# Reshaping an antibody against an Aha1-like protein, substitution by substitution

How can an antibody cover a patch of methionines, prolines and aromatic rings while also satisfying the arginines and amides around it? That is the problem posed by this site on an Activator of Hsp90 ATPase homologue 1/2-like C-terminal domain-containing protein from Bacillaceae.

Target sequence: MEDIIVTATLPAPIEQVWETVSTPEGLSAWFMPNNLKAEPGYEFSLQSPFGPSTCKVLEADPPRFLSFAWDEDGWFLPIALKGADDQTEFTLTHGGWKEPDHIIEKAREKTSVIRARMEQGWMNIVNTRLKKLFV

Starting antibody Fv: VH: QVQLQQPGAELVMPGASVKLSCKASGYDIYYDKMHWVKQRPGEGLEWIGEIYPVFDFINDNQKFKGKATLTVDKSSSTAYMQLSSLTSEDSAVYYCAREVSTSKTMIGIDYWGQGTSVTVSS VL: DIQMTQSPSSLSASLGGKVTITCKASQDISKYLAWYQHKPGKGPRLLIHYASTLEPGIPSRFSGSGSGRDYSFSISNLEPVDIATYYCLQYNSGYTFGAGTKLELK

This is the structural model for those sequences.
Amino acid sequence: MEDIIVTATLPAPIEQVWETVSTPEGLSAWFMPNNLKAEPGYEFSLQSPFGPSTCKVLEADPPRFLSFAWDEDGWFLPIALKGADDQTEFTLTHGGWKEPDHIIEKAREKTSVIRARMEQGWMNIVNTRLKKLFV
Amino acid sequence: QVQLQQPGAELVMPGASVKLSCKASGYDIYYDKMHWVKQRPGEGLEWIGEIYPVFDFINDNQKFKGKATLTVDKSSSTAYMQLSSLTSEDSAVYYCAREVSTSKTMIGIDYWGQGTSVTVSS
Amino acid sequence: DIQMTQSPSSLSASLGGKVTITCKASQDISKYLAWYQHKPGKGPRLLIHYASTLEPGIPSRFSGSGSGRDYSFSISNLEPVDIATYYCLQYNSGYTFGAGTKLELK
């Protein structure tokens, strides 16, 4: 299935937004509890809707790009930042979605159902919790 | 202060349904998981299920499928559990409990209501 | 599904003494285990999360340890206020309580 893509304009410089997406403190304030270290190959834990999940940093290019594998069903989650003076364009992508009728084992539910729920969650989290950190 | 307020007692008829409430204050109920737990007289704690409102995720203990229905009303900051087709086996104390989602650590269930005592009259 | 075996089911101990309660998981739970105190007429109280992390405001006479499948909880210098039932909870995959341990003072 297609990637989930959520974009927002944040009224903060890219370095401030980078801190919010690339540290355990910053990420936990809007996303999920974690012990991330933004270094390629670093394995970390994420408290997901499905319980603790194992994750692995794929790429880290400060201050513009962070991506990690999310070991639920072959998922990956890139975060891209593009700065312009006092604003940052934030893009969260959730990819790795299999065919609609595939059963995600840990969720005991179809890919199509879970993707719809995660899309709602990402849209709400980005447009509410994340944006509130910069007002 | 985090608070979870539950009614003290409910008396219900066999075969009826009851909707138990859990009013949250001191945090935004939409962004944290809410759990429900059963305790029959003289027995231990039994996990019923969880709801994670922001993701519209519900995970139920298989034993309670068809018995318990979990919902959240964000506007009133209230979680609900509806119990259907009540029997004497449903007479118990029912707790709501929060699992915080924005801590630096994975705490699990961190705060509990005082419980509602449900009595199914015979 | 993860099963939790909590032992013992009940304890009788003296004031100032020490007790130990164990929980064994049916599989590795990676320290995602919590301990709760439950007194009649009240909601359970979180004492310890992540096997060994003491919650703010909980006395240091409470402690937890363990890894893998095997976990322990101890109370030292027992006080009358410690009369309660204690439960472990695994939260690694789903949520499973131990059967509980009733603590009474002699």
């Amino acid at each position: 299935m297609e990637d989930i893509i959520v974009t927002a304009t944040l009224p903060a410089p890219i370095e401030q937004v980078w801190e919010t997406v690339s540290t355990p403190e910053g990420l936990s304030a809007w996303f999920m509890p974690n012990n991330l270290k933004a270094e390629p190959g670093y394995e970390f834990s994420l408290q997901s809707p499905f319980g603790p999940s194992t994750c692995k940093v794929l790429e880290a290019d400060p201050p513009r790009f962070l991506s990690f594998a999310w070991d639920e069903d072959g998922w990956f989650l890139p975060i891209a930042l593009k700065g312009a003076d006092d604003q940052t364009e934030f893009t969260l992508t959730h990819g790795g979605w299999k065919e609609p009728d595939h059963i995600i084992e840990k969720a005991r539910e179809k890919t199509s159902v879970i993707r719809a729920r995660m899309e709602q969650g990402w849209m709400n989290i980005v447009n509410t919790r994340l944006k509130k950190l910069f007002v | 202060q985090v608070q979870l307020q539950q009614p003290g007692a409910e008396l219900v008829m066999p075969g009826a349904s009851v909707k138990l409430s859990c009013k949250a204050s001191g945090y935004d109920i939409y962004y944290d998981k809410m759990h429900w737990v059963k305790q029959r007289p003289g027995e231990g704690l039994e996990w019923i299920g969880e709801i994670y409102p922001v993701f519209d995720f519900i995970n139920d203990n298989q034993k309670f499928k068809g018995k318990a229905t979990l919902t959240v009303d964000k506007s009133s900051s209230t979680a609900y559990m509806q119990l259907s087709s009540l029997t004497s086996e449903d007479s118990a104390v029912y707790y709501c409990a929060r699992e915080v989602s924005t801590s630096k650590t994975m705490i699990g269930i961190d705060y509990w209501g005082q419980g509602t005592s449900v009595t199914v009259s015979s | 599904d993860i099963q939790m075996t909590q032992s013992p089911s009940s304890l009788s101990a003296s004031l100032g003494g020490k007790v130990t309660i164990t929980c064994k998981a049916s599989q590795d739970i990676s320290k995602y285990l919590a301990w709760y105190q439950h007194k009649p007429g009240k909601g359970p109280r979180l004492l310890i999360h992540y096997a060994s992390t003491l919650e703010p405001g909980i006395p240091s006479r409470f402690s937890g340890s363990g890894s893998g499948r095997d976990y322990s909880f101890s109370i030292s210098n027992l006080e009358p206020v410690d009369i309660a039932t204690y439960y472990c909870l695994q939260y690694n995959s789903g949520y499973t309580f131990g059967a509980g341990t009733k603590l009474e003072l002699k």

Residues are numbered sequentially along each chain, without an antibody numbering scheme. All structures and effects described here are computed rather than measured, and real binding may differ.

## Heavy-chain Y31F, D56I and S101D

Heavy-chain Y31 rests against target I125, T128 and R129, heavy-chain D56 makes a backbone hydrogen bond to target R117, and heavy-chain S101 grazes target F31, M32, P33 and R129. As a variant of the starting design, the Y31F, D56I and S101D mutant is predicted to be about equally effective and is not kept.

The isoleucine preserves the backbone bond, while the new aspartate finds no steady partner. Heavy-chain D32 gains a salt bridge to target R129 as heavy-chain K104 loses one to target E25, so gains and losses may cancel.

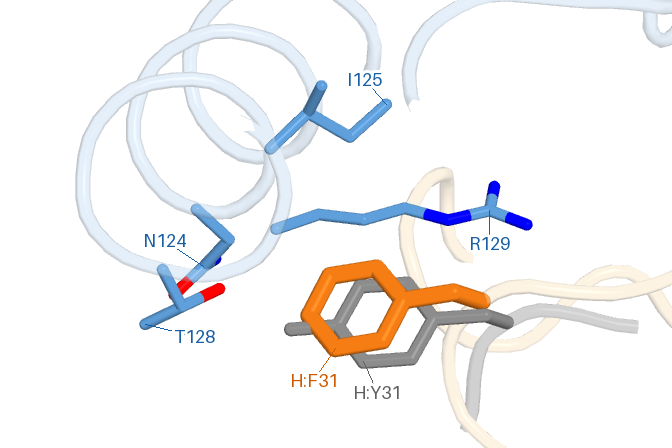
Heavy-chain Y31F beside target N124, I125, T128 and R129, with the old side chain gray, the new one orange and target residues blue. In every panel, a dashed line is a polar contact in that particular model; the discussion ignores those that don't recur across predictions.

## Heavy-chain Y31F, F55S and S101H

Heavy-chain F55 sits in a pocket formed by target M32, P49, M118, G121, W122 and I125. Relative to the starting design, F55S with heavy-chain Y31F and S101H makes the predicted interaction far weaker.

The antibody can no longer be placed reliably. Serine would leave the hydrophobic pocket largely empty, though the other substitutions may contribute.

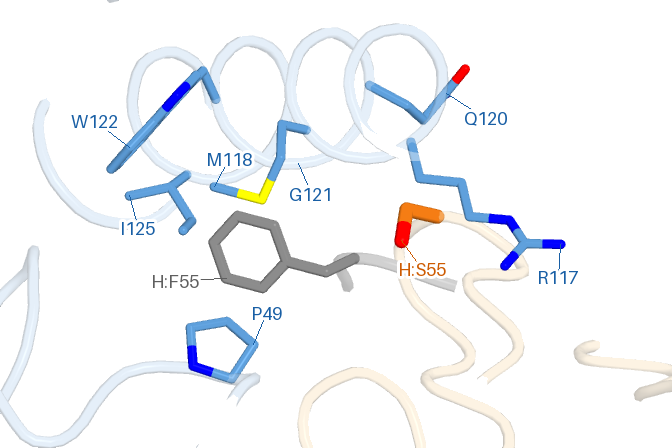
Heavy-chain F55S amid target P49, M118, G121, W122 and I125.

## Heavy-chain F55K

Here the same pocket-filling phenylalanine alone becomes lysine. Predicted affinity after F55K is greatly reduced.

No trustworthy arrangement of the complex emerges. The likely cause is the exchange of an aromatic ring for a charge that is costly to bury among nonpolar groups.

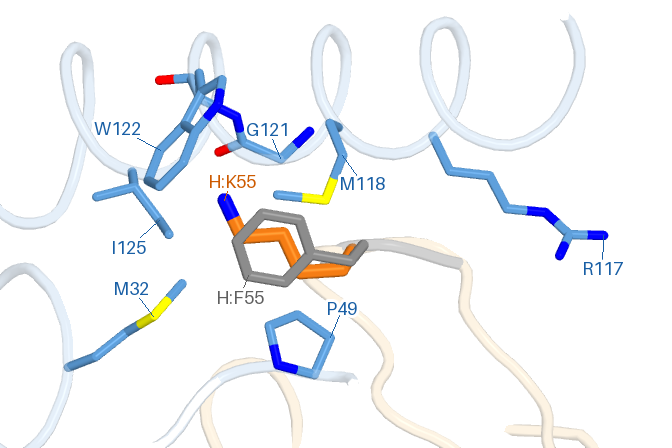
Heavy-chain F55K, laid onto the earlier design's pose, amid target M32, P49, M118, W122 and I125.

## Heavy-chain F57Y and S101I, light-chain Y95S

Heavy-chain F57 lies against target P49 and F50, while heavy-chain S101 skims the surface near target P33 and light-chain Y95 brushes target Q47. The model estimates that F57Y, S101I and Y95S together diminish binding.

The new tyrosine keeps the old ring's partners, the isoleucine meets target P33, and the light-chain serine makes no lasting contact. Heavy-chain K33 loses its hydrogen bond to the target S48 backbone, but the contacts single out no culprit.

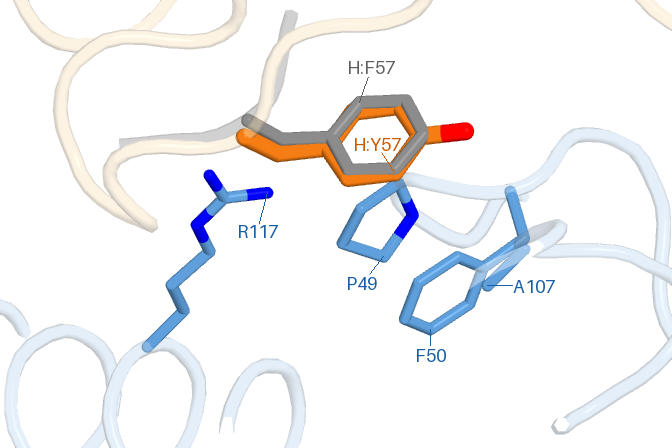
Heavy-chain F57Y near target P49, F50, A107 and R117.

## Heavy-chain D56H and S103H

Heavy-chain D56 has its backbone bond to target R117, and heavy-chain S103 lightly touches target S28 and P33. With both changed to histidine, the mutant is predicted to bind about as tightly as the starting design, which stays in place.

Heavy-chain H56 keeps that bond and adds one to target Q120, while heavy-chain H103 remains peripheral. Lost packing elsewhere, including heavy-chain M106 against target P33, may offset the gain.

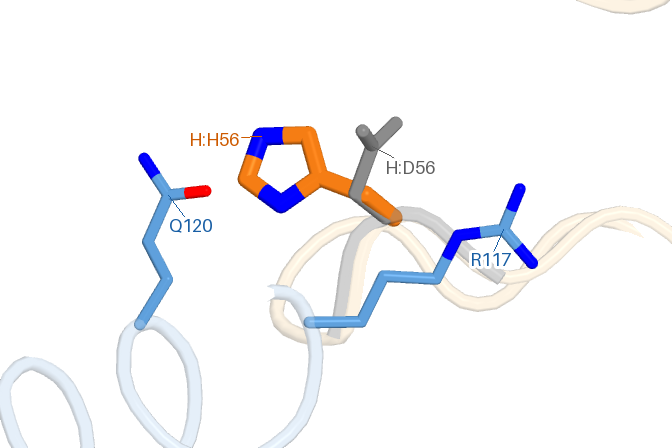
Heavy-chain D56H beside target R117 and Q120.

## Light-chain N92T

Light-chain N92, in CDR-L3, only grazes target P52. As a variant of the starting design, N92T is expected to be a similarly effective binder and is set aside.

The threonine also stays at the fringe, which may explain the indifference, although heavy-chain F57 picks up contacts with target I114, R117 and M118.

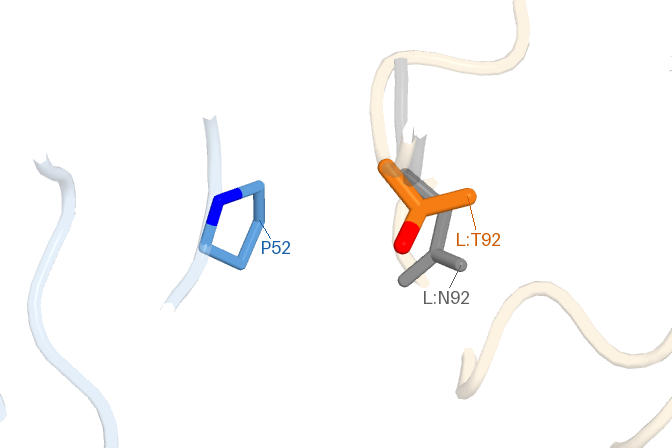
Light-chain N92T near target P52.

## Heavy-chain T105S

Heavy-chain T105, in CDR-H3, makes only glancing contact with target P33. Relative to the starting design, T105S makes the predicted interaction stronger, and this mutant becomes the best design so far.

The serine itself hardly engages, but heavy-chain M106 now reaches target N34, and heavy-chain I107 gains a backbone hydrogen bond to target Q47. Removing threonine's methyl branch plausibly lets the loop settle more favorably.

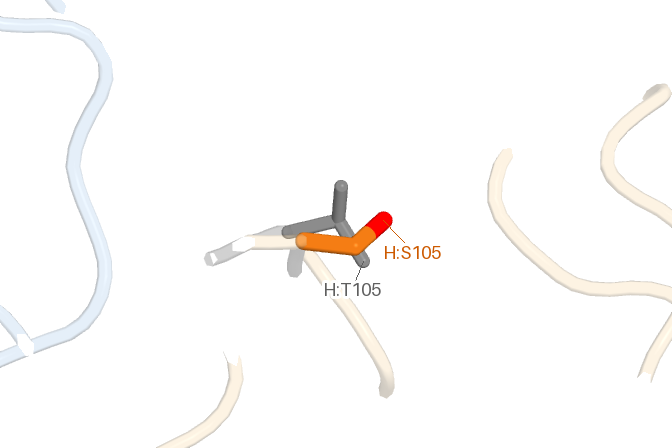
Heavy-chain T105S, with no target residue close enough to be drawn.

## Heavy-chain S101K

In the best design so far, heavy-chain S101 hydrogen-bonds to target R129. Computed affinity after S101K is reduced.

The lysine bonds to the target F31 backbone but brings its positive charge close to target R129, and heavy-chain E99 loses its bond to target Q47. Repulsion between like charges probably contributes.

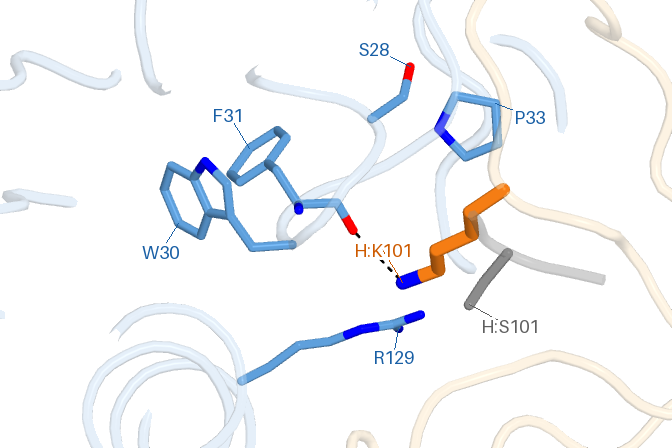
Heavy-chain S101K among target S28, W30, F31, P33 and R129.

## Heavy-chain K33R and F57P

Heavy-chain K33 hydrogen-bonds to the backbone of target S48 and P49, and heavy-chain F57 covers target P49 and F50. The model estimates that K33R with F57P sharply diminishes binding.

The binding geometry becomes uncertain. Arginine may fit the backbone site poorly, while proline removes a ring's broad face and constrains CDR-H2; either could be responsible.

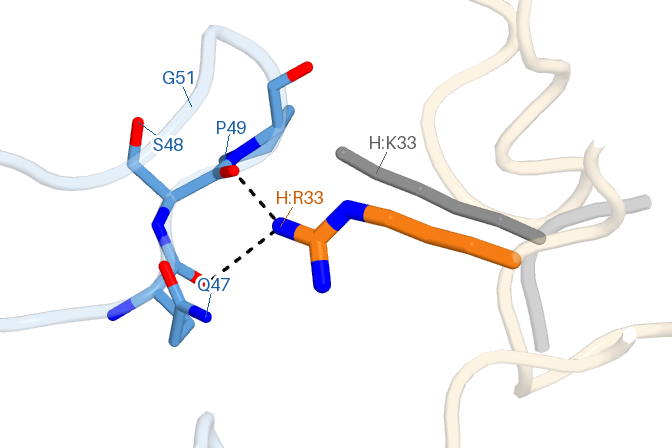
Heavy-chain K33R beside target Q47, S48, P49 and G51.

## Heavy-chain D56E

Heavy-chain D56, with its backbone bond to target R117, is lengthened by one methylene. The resulting D56E mutant is predicted to be a looser binder than the best design so far.

Glutamate bonds to target Q120 instead, and the CDR-H3 contacts gained with heavy-chain T105S disappear. The tolerated mutants carrying isoleucine or histidine here retain the backbone bond, suggesting that it matters more than the charge.

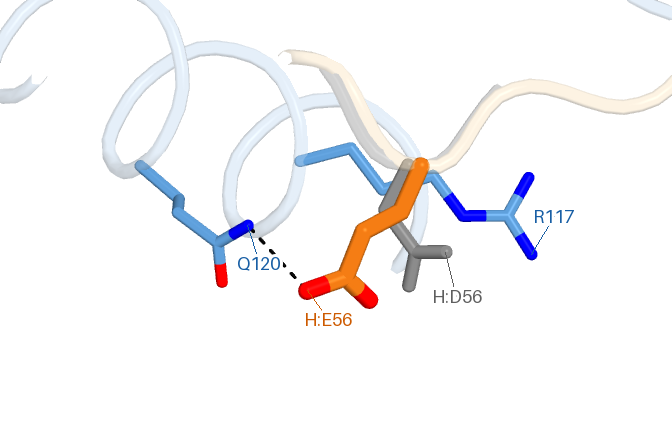
Heavy-chain D56E beside target R117 and Q120.

## Heavy-chain F57E, light-chain Y91D

Heavy-chain F57 leans on target P49 and F50, and light-chain Y91 brushes target P52. As a variant of the best design so far, the F57E and Y91D mutant is predicted to be a much weaker binder.

No dependable complex is found. Carboxylates probably make poor replacements for rings beside this nonpolar loop, though the two effects cannot be separated.

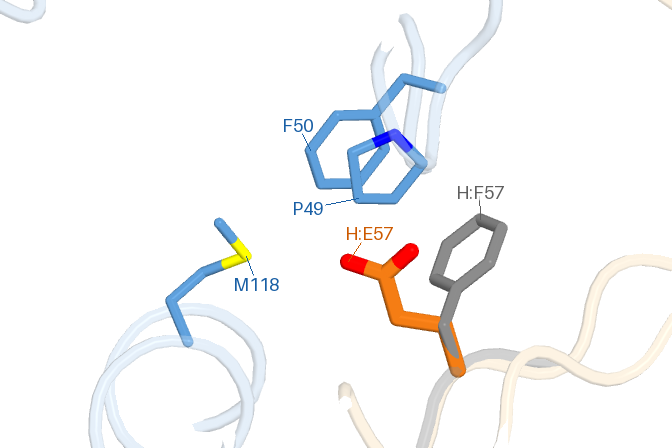
Heavy-chain F57E, laid onto the earlier design's pose, near target P49, F50 and M118.

## Heavy-chain M106Y

Heavy-chain M106 stretches across target P33, N34, S45 and Q47. Relative to the best design so far, M106Y makes the modelled interaction weaker.

Tyrosine retains only target Q47, and heavy-chain I107 loses its backbone bond to that residue. The rigid, hydroxyl-tipped side chain may be too long to seat properly here.

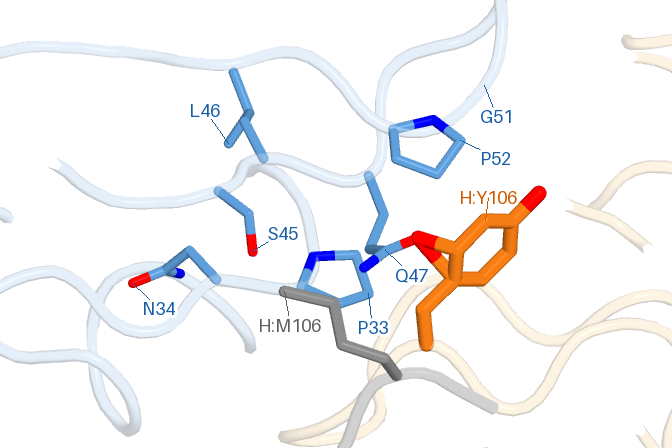
Heavy-chain M106Y near target P33, N34, S45 and Q47.

## Heavy-chain F55W and M106F

Heavy-chain F55 occupies the pocket around target M118 and W122, while heavy-chain M106 covers the patch around target P33 and Q47. Predicted affinity after F55W and M106F is improved, and both are carried forward.

Each new ring keeps its predecessor's partners, and heavy-chain D56 gains a salt bridge to target R117. Tryptophan may fill the pocket more completely, and phenylalanine may fit where tyrosine's hydroxyl does not, but neither is tested alone.

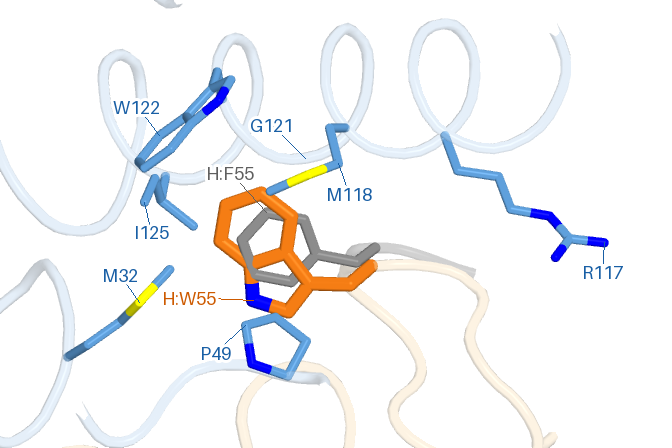
Heavy-chain F55W amid target M32, P49, M118, W122 and I125.

## Heavy-chain K33H

Heavy-chain K33 now lies against target P49 and hydrogen-bonds to its backbone. The model estimates that K33H severely diminishes binding.

The mutant has no well-defined position on the target. Histidine, shorter and mostly neutral, probably cannot reproduce lysine's reach to the backbone carbonyl.

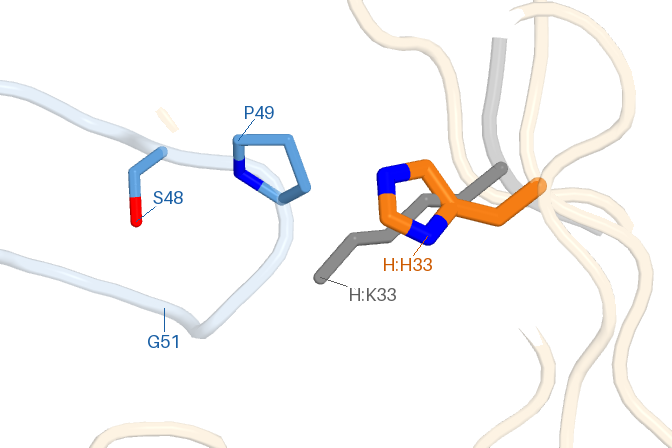
Heavy-chain K33H beside target S48, P49 and G51.

## Heavy-chain V54F and S103N, light-chain Y32N

Heavy-chain V54 contacts target N124, heavy-chain S103 skims target S28 and P33, and light-chain Y32 rests on target P52. With V54F, S103N and Y32N, the mutant is predicted to bind far more loosely than the best design so far.

Its contacts cannot be assigned reliably. Crowding by the phenylalanine and loss of the tyrosine against proline are both plausible causes.

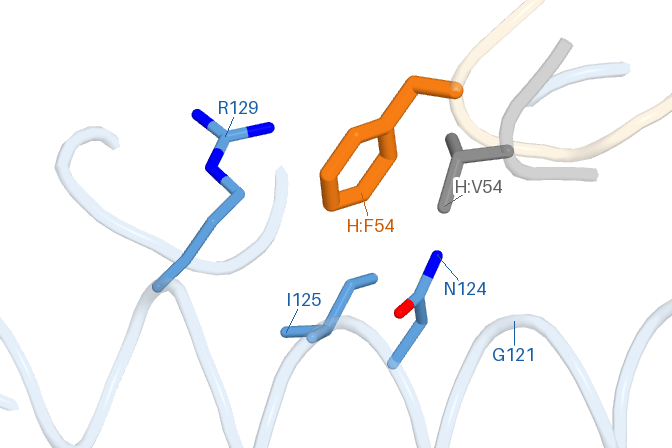
Heavy-chain V54F near target G121, N124, I125 and R129.

## Heavy-chain Y30F and V100P, light-chain E55Q

Heavy-chain Y30 now only grazes target N124, and neither heavy-chain V100 nor light-chain E55 steadily touches the target. As a variant of the best design so far, the Y30F, V100P and E55Q mutant is predicted to be a stronger binder and takes its place.

Heavy-chain F30 settles against target N124, heavy-chain T102 reaches target W30, and heavy-chain I107 again shows its backbone bond to target Q47. Proline may help shape CDR-H3, but the gain belongs to the set.

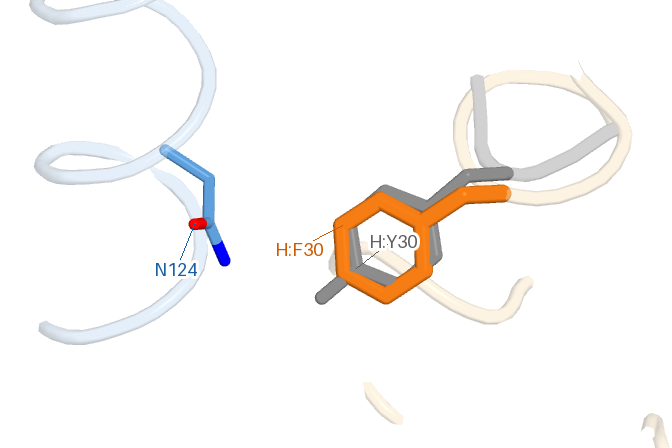
Heavy-chain Y30F beside target N124.

## Heavy-chain T102V, light-chain Y32F

Heavy-chain T102 contacts target A29, W30 and R129, and light-chain Y32 covers target P52. Relative to the best design so far, T102V with Y32F makes the predicted interaction neither clearly stronger nor weaker, so the pair is not kept.

Both new residues retain those contacts, and target S28 gains packing with the valine and a backbone bond with heavy-chain S103. The two hydroxyls appear dispensable when shape is preserved.

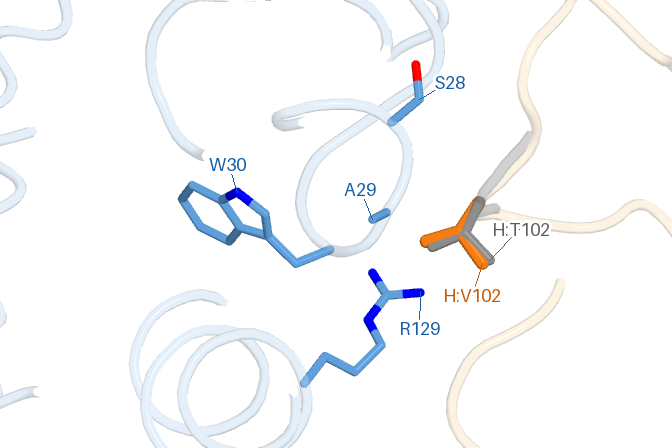
Heavy-chain T102V among target S28, A29, W30 and R129.

## The resulting design

The best design overall carries heavy-chain Y30F, F55W, V100P, T105S and M106F with light-chain E55Q, and is predicted to bind far better than the start.

Final sequence: VH: QVQLQQPGAELVMPGASVKLSCKASGYDIFYDKMHWVKQRPGEGLEWIGEIYPVWDFINDNQKFKGKATLTVDKSSSTAYMQLSSLTSEDSAVYYCAREPSTSKSFIGIDYWGQGTSVTVSS VL: DIQMTQSPSSLSASLGGKVTITCKASQDISKYLAWYQHKPGKGPRLLIHYASTLQPGIPSRFSGSGSGRDYSFSISNLEPVDIATYYCLQYNSGYTFGAGTKLELK

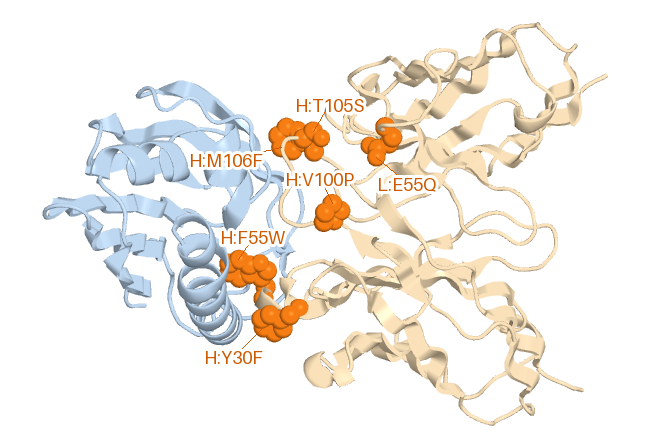
The whole final complex, with the target pale blue, the antibody pale orange and side chains that differ from the start as orange spheres.

## What this target wants from a binder

The predictions favor an interface carried by the heavy chain. Heavy-chain position 55 suits a large aromatic for the pocket around target M118 and W122, and heavy-chain 33 suits lysine for the target P49 backbone. Heavy-chain 106 takes methionine or phenylalanine, the latter seen only alongside heavy-chain W55. Rings at heavy-chain 57 and light-chain 32 cover target prolines, though the evidence for them comes from combined substitutions.

Around this core, the favored designs keep serines at heavy-chain 101 and 105 and preserve the backbone bond from heavy-chain 56 to target R117. On the heavy chain, the predictions argue against lysine at 55 or 101, histidine at 33, glutamate at 56 and tyrosine at 106.